Substitutions in a minibinder against Clostridium Gp91

Target, Gp91 from Clostridium: MSKIHELKILPQYFSDVVSGKKIFELRKNDREFEVGDTLVLKEYLQEISDRYKTTLHAQYTGQEVKKEISYILDGGKYGLQEGYVILALGEYKVKSKPPFRVICIDDDCCGELVEGRRYIVTKEIDDRYVLLGLSEGEYPTCYFERI

Starting binder: GFEEDFEEMIKKAREIMDERLFNYPEYRELLREQFRYVMANVDPSASNKDLHLSIGSILMKRFGATPKNARLLAKAMIAFIKEQREKQ

Predicted starting complex, target first:
Amino acid sequence: MSKIHELKILPQYFSDVVSGKKIFELRKNDREFEVGDTLVLKEYLQEISDRYKTTLHAQYTGQEVKKEISYILDGGKYGLQEGYVILALGEYKVKSKPPFRVICIDDDCCGELVEGRRYIVTKEIDDRYVLLGLSEGEYPTCYFERI
Amino acid sequence: GFEEDFEEMIKKAREIMDERLFNYPEYRELLREQFRYVMANVDPSASNKDLHLSIGSILMKRFGATPKNARLLAKAMIAFIKEQREKQ
Repeated sequence: MSKIHELKILPQYFSDVVSGKKIFELRKNDREFEVGDTLVLKEYLQEISDRYKTTLHAQYTGQEVKKEISYILDGGKYGLQEGYVILALGEYKVKSKPPFRVICIDDDCCGELVEGRRYIVTKEIDDRYVLLGLSEGEYPTCYFERI
Repeated sequence: GFEEDFEEMIKKAREIMDERLFNYPEYRELLREQFRYVMANVDPSASNKDLHLSIGSILMKRFGATPKNARLLAKAMIAFIKEQREKQ
């Protein structure tokens, strides 16, 4: 039904997509993109070569971000070349509002956390969580995974 | 100076991240910018939790790091900061 498209993206654009600064992708229309499809944008380092031999091969960094296509502007108008599309990047899988469960994957930041222990998030503020039963304020979201 | 400090931070990052990536000049330049900004904008005497919060936020919000990379880079940068404090 909905399709998954894996696309390479250079590090600078990857960072802009993850931060929310870049909300679109301009691509050759070489596959059947549809609203509701998933884009998996895989961060990709280009080959770097000296004049006479390759010194560093192209490779994926291992980082990726998923987005849902929320709108498509087809080429052939407004100066966009025929055969290209602009894909609007929507959030992939709308996350549940608090409360929701997380697991601590690393307790190095905060002595009251225990790696492997489950917690309930009662409030989410940007990149911070407030956890049920912990009175010491906010915690960085990057030390947890949603269950 | 800065470049020596950056290389010391990179040594710590190599221990916890895919070290092959640090051979790529483009990737190193991104990390250099992140490290420069972090060192200029965080309080090195802050608590461990506050360092993780501030550095993690900078890496994710300003520099677009994924949560995994922000956590790992923050750990490396904080290890460097703590080591510098111990030299005092």

All structures and outcomes here were computed predictions, with nothing measured in a laboratory.

The first mutant, L30R/S57H/G64Y/T66N, was predicted to be beneficial. In binder helix 2, Arg30 traded leucine's contact with target Pro11 for a salt bridge to Glu43. In helix 3, His57 kept serine's hydrogen bond to target Asp127 and added packing. In the following loop, where glycine had made little contact, Tyr64 lay against target Phe14, Val18 and Val65 and bonded backbone to backbone with Glu64. Binder Asn66 left target Gln63 to hydrogen-bond with the Gly62 backbone. This comparison could not apportion credit, and all four substitutions entered the running best.

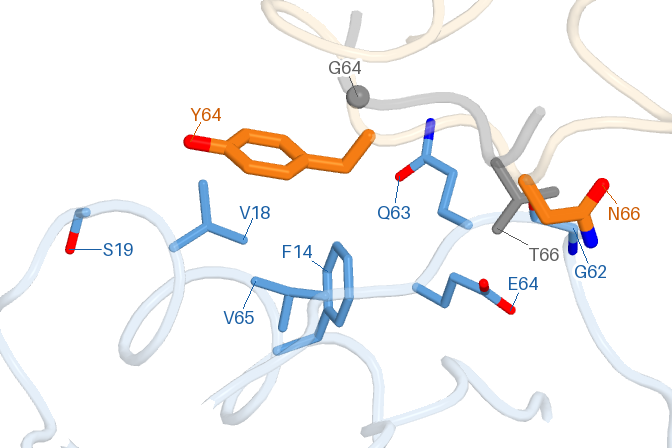
T66N and G64Y, with old side chains in gray, new ones in orange, and target residues including Phe14, Val18, Gly62 and Val65 in blue. Each close-up shows one of several predicted models, with close polar atoms joined by dashes; the description keeps to bonds found in a majority of the models.

L21Y weakened predicted binding relative to the running best. The binder's loop leucine had rested on target Gln59 and Thr61. A tyrosine ring may have been too bulky there, but the mutant could not be placed reliably, and leucine stayed.

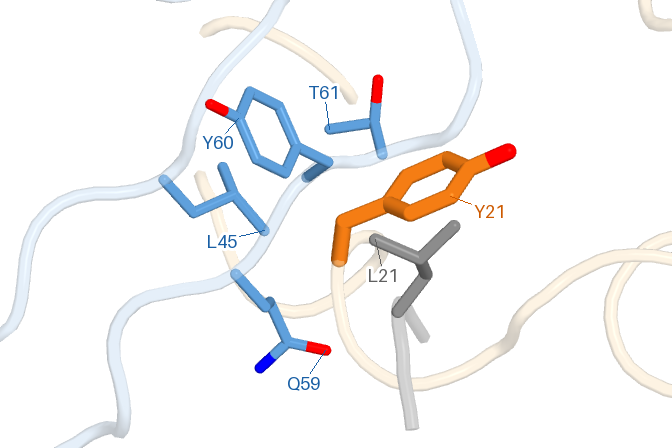
L21Y beside target Leu45, Gln59, Tyr60 and Thr61.

The reversion R30L was predicted to be deleterious. Leucine could not form the salt bridge to target Glu43, and no dependable complex emerged. By isolating one of the earlier substitutions, this mutant suggested that Arg30 contributed in its own right, and it was retained.

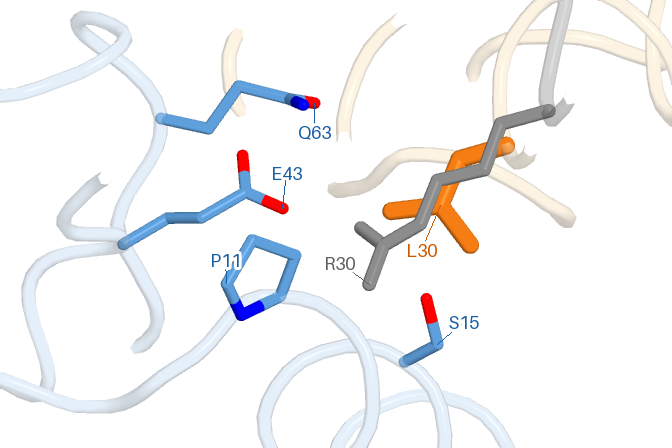
R30L with target Pro11, Ser15, Glu43 and Gln63.

With M60D, predicted binding was weaker. Methionine in binder helix 3 had packed against target Asp127 and Cys142. The new arrangement was uncertain, but a carboxylate near Asp127 would plausibly be repelled. The running best was unchanged.

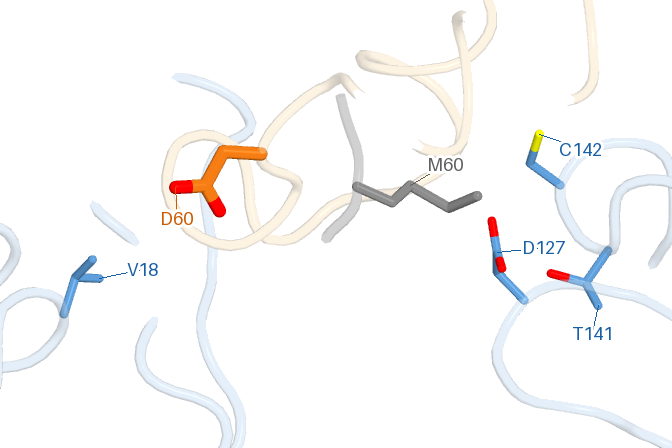
M60D laid onto the earlier design's pose, near target Asp127, Thr141 and Cys142.

L21I/E26D/K49F/N66Q was predicted to be strongly deleterious and was dropped. Binder Lys49, in helix 3, had formed a salt bridge with target Glu112 and hydrogen bonds to the Glu136 and Glu138 backbones, none of which a phenylalanine side chain could supply. The other substitutions altered residues touching target Thr61, Pro11 and Gly62, however, and without a reliable structure the cause stayed open.

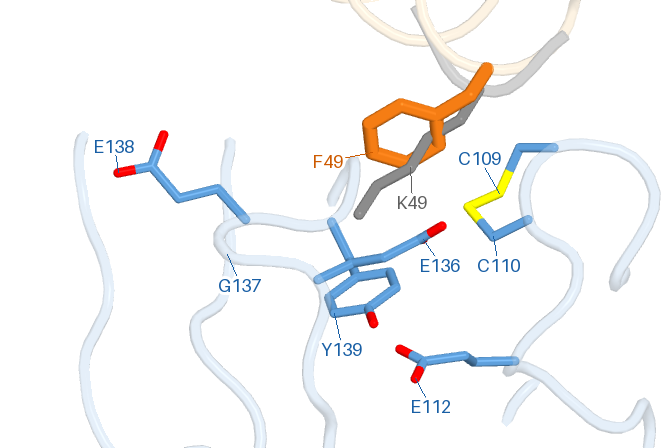
K49F among target Cys110, Glu112, Glu136, Glu138 and Tyr139.

L21I/R30Q/L53I/N69P gave much weaker predicted binding and no trustworthy placement, so it was discarded. Glutamine removed the charge facing target Glu43, while isoleucine reshaped binder positions 21 and 53, the latter a helix 3 contact with target Arg128, Tyr139 and Pro140. Proline removed a hydrogen bond to the target Thr61 backbone and may have strained helix 4. Any of these could have mattered.

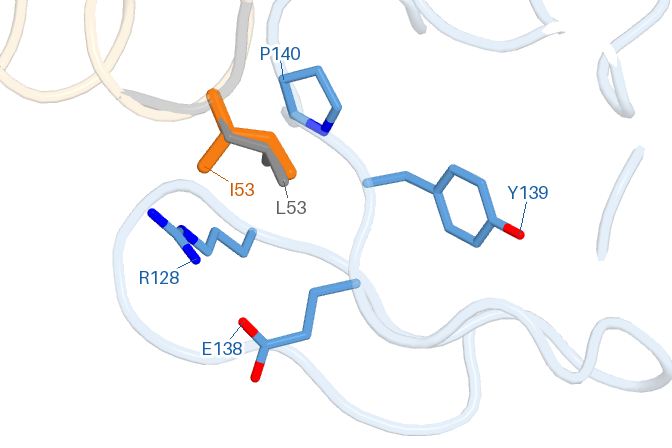
L53I laid onto the earlier design's pose, with target Arg128, Tyr139 and Pro140.

E26L/R30W/H57R/Y64K was predicted to be deleterious and was not kept. It replaced the binder's partners for target Pro11, Glu43 and Asp127, and put a charged lysine where a ring had covered target Phe14, Val18 and Val65. Charge would be expected to suit that nonpolar patch poorly, although the complex was too uncertain to confirm this.

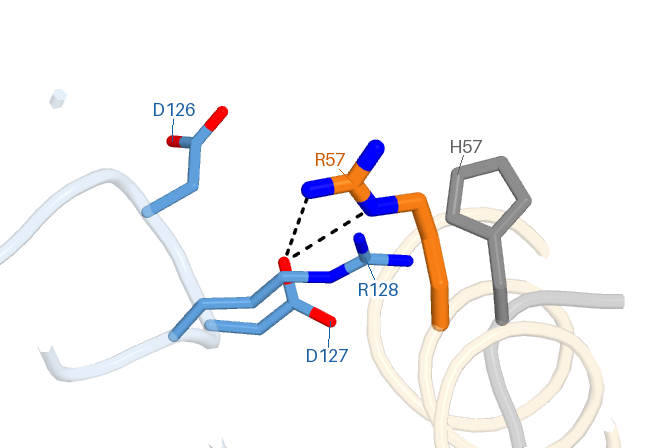
H57R near target Asp126, Asp127 and Arg128.

M60R made predicted binding much stronger and joined the running best. Like methionine, arginine packed against target Asp127, but it gave up the Cys142 contact and hydrogen-bonded to Thr141. A long, positive hydrogen-bond donor probably suited this acidic neighborhood, consistent with the setback from aspartate at the same position.

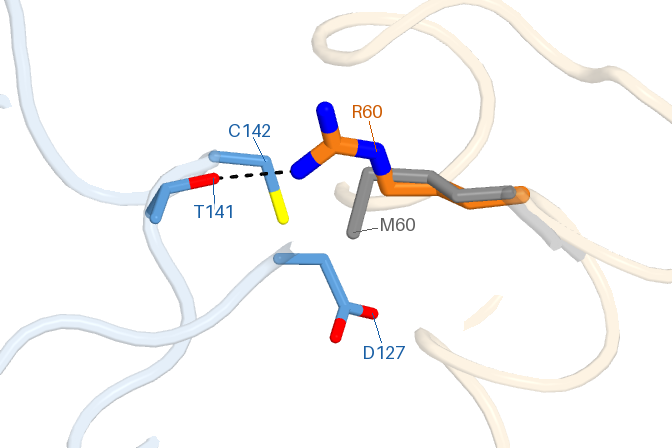
M60R beside target Asp127, Thr141 and Cys142.

Predicted binding fell sharply with R30K/K49F/L53W/N69W, which was set aside. Binder Arg30 had by now been bonding to target Gln63 as well as Glu43, a pairing that lysine might not reproduce. The polar network of binder Lys49 was removed, and bulky tryptophans replaced the well-packed Leu53 and the marginal Asn69. No clear binding mode was available to separate these effects.

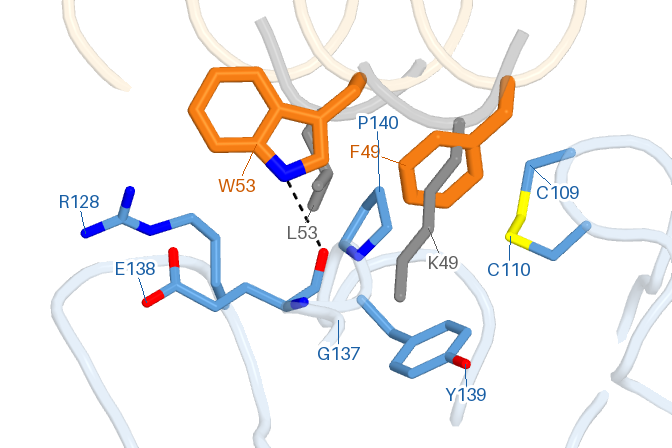
K49F and L53W with target Cys110, Arg128, Glu138, Tyr139 and Pro140.

L53E was predicted to be strongly deleterious, so leucine remained. Of its target partners Arg128, Tyr139 and Pro140, glutamate kept only Pro140 and made no salt bridge to Arg128. Binder Lys49 and Arg60 also lost their hydrogen bonds to target Glu138 and Thr141, respectively. The site appeared to favor nonpolar packing despite the nearby positive charge.

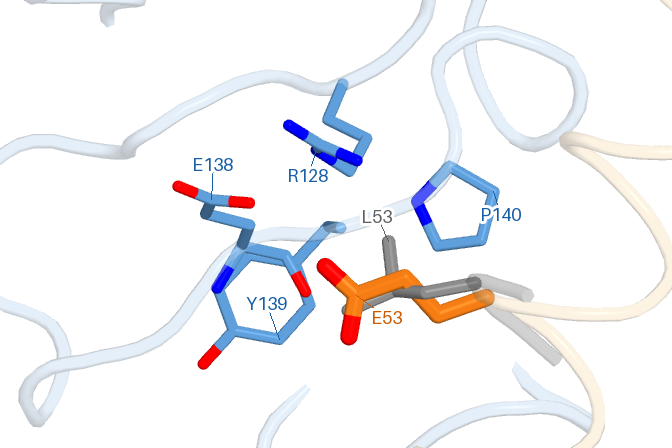
L53E facing target Arg128, Glu138, Tyr139 and Pro140.

Y24K greatly weakened predicted binding and was rejected. The binder's loop tyrosine had lain against target Leu56 and Gln59, whereas lysine found no lasting partner. Binder Leu21 also came away from target Gln59 and Thr61, suggesting that the ring had helped seat the whole loop.

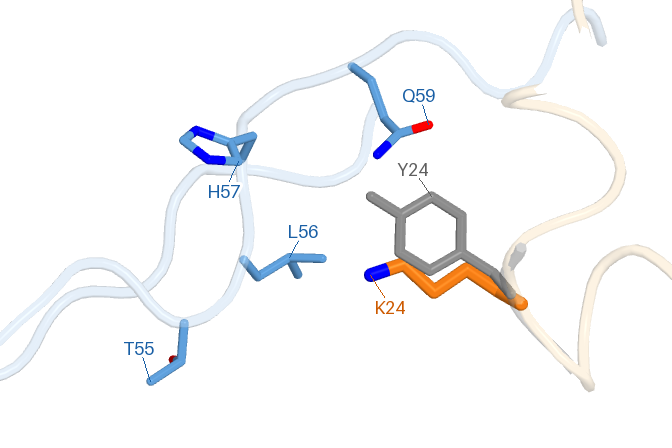
Y24K near target Thr55, Leu56, His57 and Gln59.

L21Y/R60K/N69D/R71E was predicted to be highly deleterious and went no further. Binder Arg71, in helix 4, had formed a salt bridge with target Asp106, so glutamate probably introduced repulsion. Yet L21Y had already been unfavorable alone, and lysine might not have matched arginine's bond to target Thr141. The modelled complex was too doubtful to assign blame.

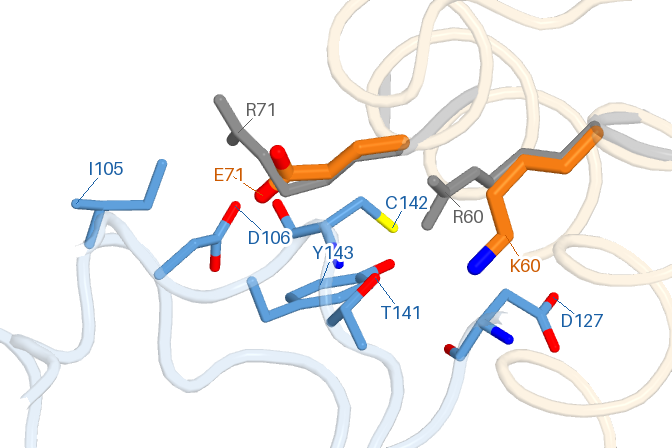
R71E and R60K laid onto the earlier design's pose, with target Asp106, Asp127, Thr141 and Cys142.

For H52Y/G56K/R60S/R71W, predicted binding was far weaker, and the running best stood. In helix 3, binder His52 had packed against target Asp108, Cys109 and Tyr143 and hydrogen-bonded to Tyr143. Larger residues there and at Gly56 may have crowded the interface, while two arginines facing target aspartates disappeared. With no convincing structure, these remained possibilities.

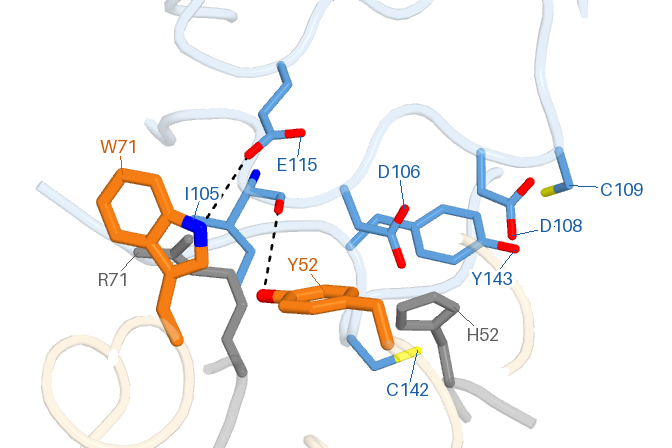
R71W and H52Y among target Asp106, Asp108, Cys109, Cys142 and Tyr143.

R71W alone was predicted to be strongly deleterious and was not adopted. Tryptophan kept the packing against target Asp106, Cys142 and Tyr143, added Ile105, and hydrogen-bonded to Asp106. It lost the Asp106 salt bridge and the bond to the Cys142 backbone. Extra packing apparently could not replace arginine's charge and hydrogen bonding.

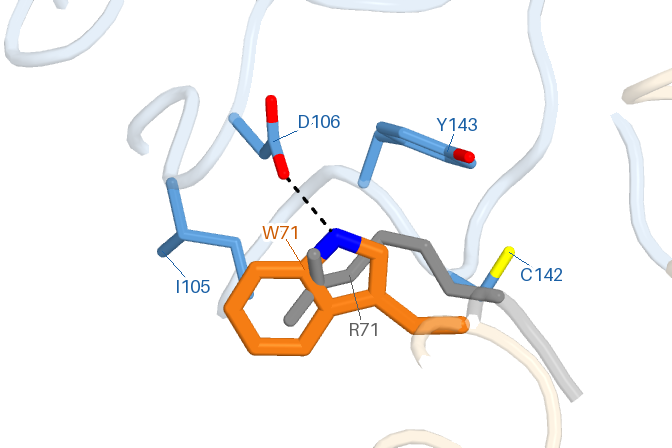
R71W beside target Ile105, Asp106, Cys142 and Tyr143.

L53F led to much weaker predicted binding, leaving leucine in place. Phenylalanine preserved leucine's contacts and also reached target Glu138, but binder His57 and Arg60 stopped packing against target Asp127. The larger ring may have nudged helix 3, gaining local contact at its neighbors' expense.

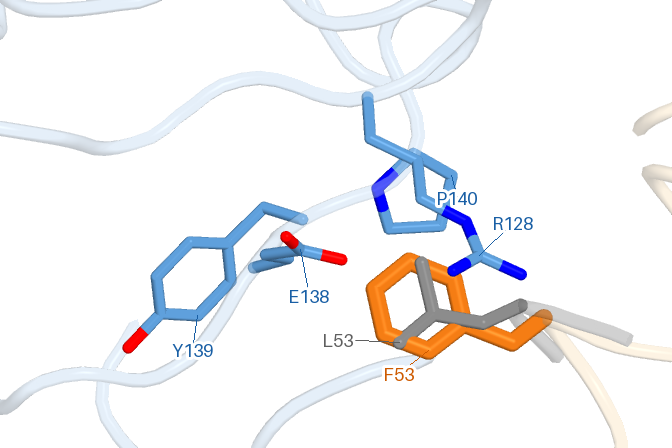
L53F with target Arg128, Glu138, Tyr139 and Pro140.

Y64F was predicted to be highly deleterious and was dropped. Although only a hydroxyl was removed, the residue left target Phe14, Val18 and Val65 for Gln63 and lost its backbone bond to Glu64. The hydroxyl had no identified bonding partner on the target, so the contacts did not explain this shift.

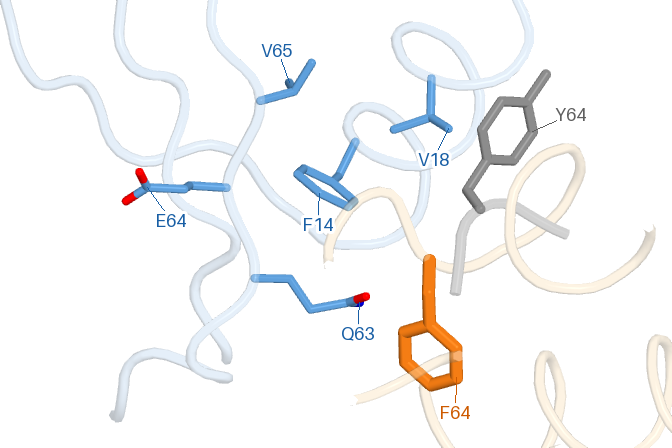
Y64F among target Phe14, Val18, Gln63, Glu64 and Val65.

F63Q sharply reduced predicted binding and was not carried forward. Binder Phe63, at the end of helix 3, had hydrogen-bonded through its backbone to target Gln63, which the new glutamine only grazed. Binder Arg60 also lost its hold on target Asp127 and Thr141. Because the original bond used the backbone, the ring may have acted indirectly by positioning the helix.

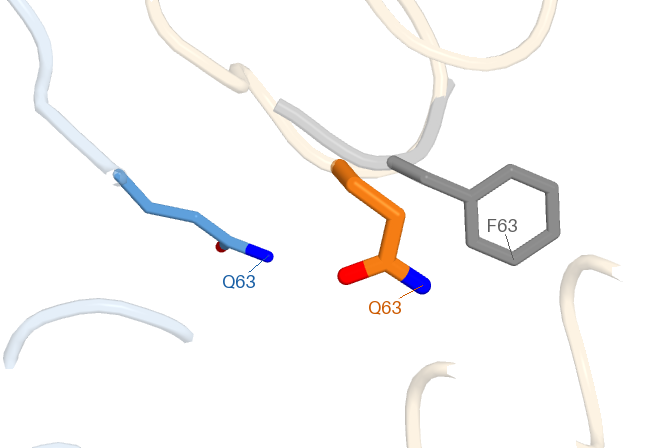
Binder substitution F63Q beside target Gln63.

R20Q was predicted to be beneficial and became part of the running best. The binder's loop arginine had scarcely reached target Gln59. Glutamine hydrogen-bonded to that residue and to the target Thr55 backbone, and it packed against target Leu56, as binder Leu21 now did too. The shorter, neutral amide seemed a better fit for this uncharged stretch.

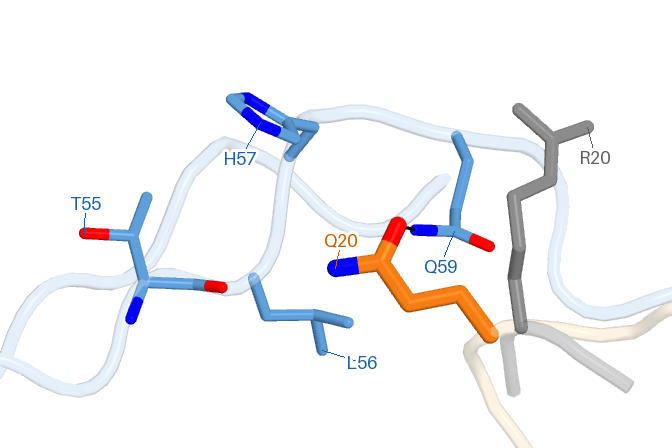
R20Q with target Thr55, Leu56, His57 and Gln59.

The best design overall carried R20Q/L30R/S57H/M60R/G64Y/T66N, with a confidently modelled interface and far stronger predicted binding than the start.

Its sequence: GFEEDFEEMIKKAREIMDEQLFNYPEYRERLREQFRYVMANVDPSASNKDLHLSIGHILRKRFYANPKNARLLAKAMIAFIKEQREKQ

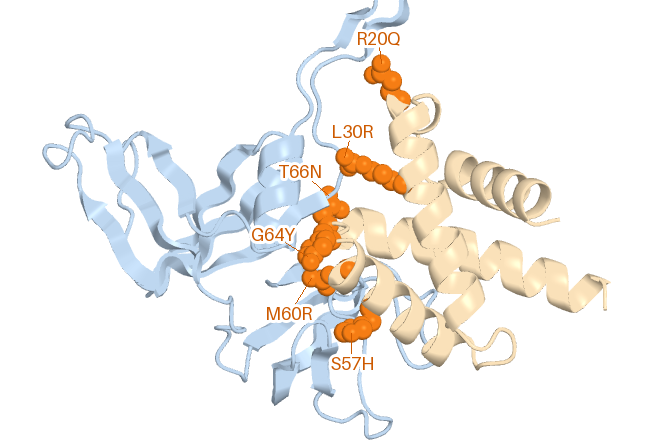
The whole final complex, with the target in pale blue, the binder in pale orange and side chains that differ from the start as orange spheres.

The predictions favored a binder that met this target's acidic residues with positive side chains: Arg30 at target Glu43, Lys49 at Glu112, Arg60 near Asp127 and Thr141, and Arg71 at Asp106. Single substitutions supported the three arginines, whereas Lys49, like the hydrogen-bonding His52 and His57, changed only in combinations. Binder Lys61 and Lys75 made further salt bridges but were never varied.

Elsewhere on the binder, the predictions favored leucine at 21 and 53, tyrosine at 24 and 64, phenylalanine at 63 and a hydrogen-bonding glutamine at 20. They argued against acidic residues at 53 or 60, aromatic bulk at 21, 53 or 71, flexible polar replacements for the rings at 24 and 63, and even the loss of the Tyr64 hydroxyl.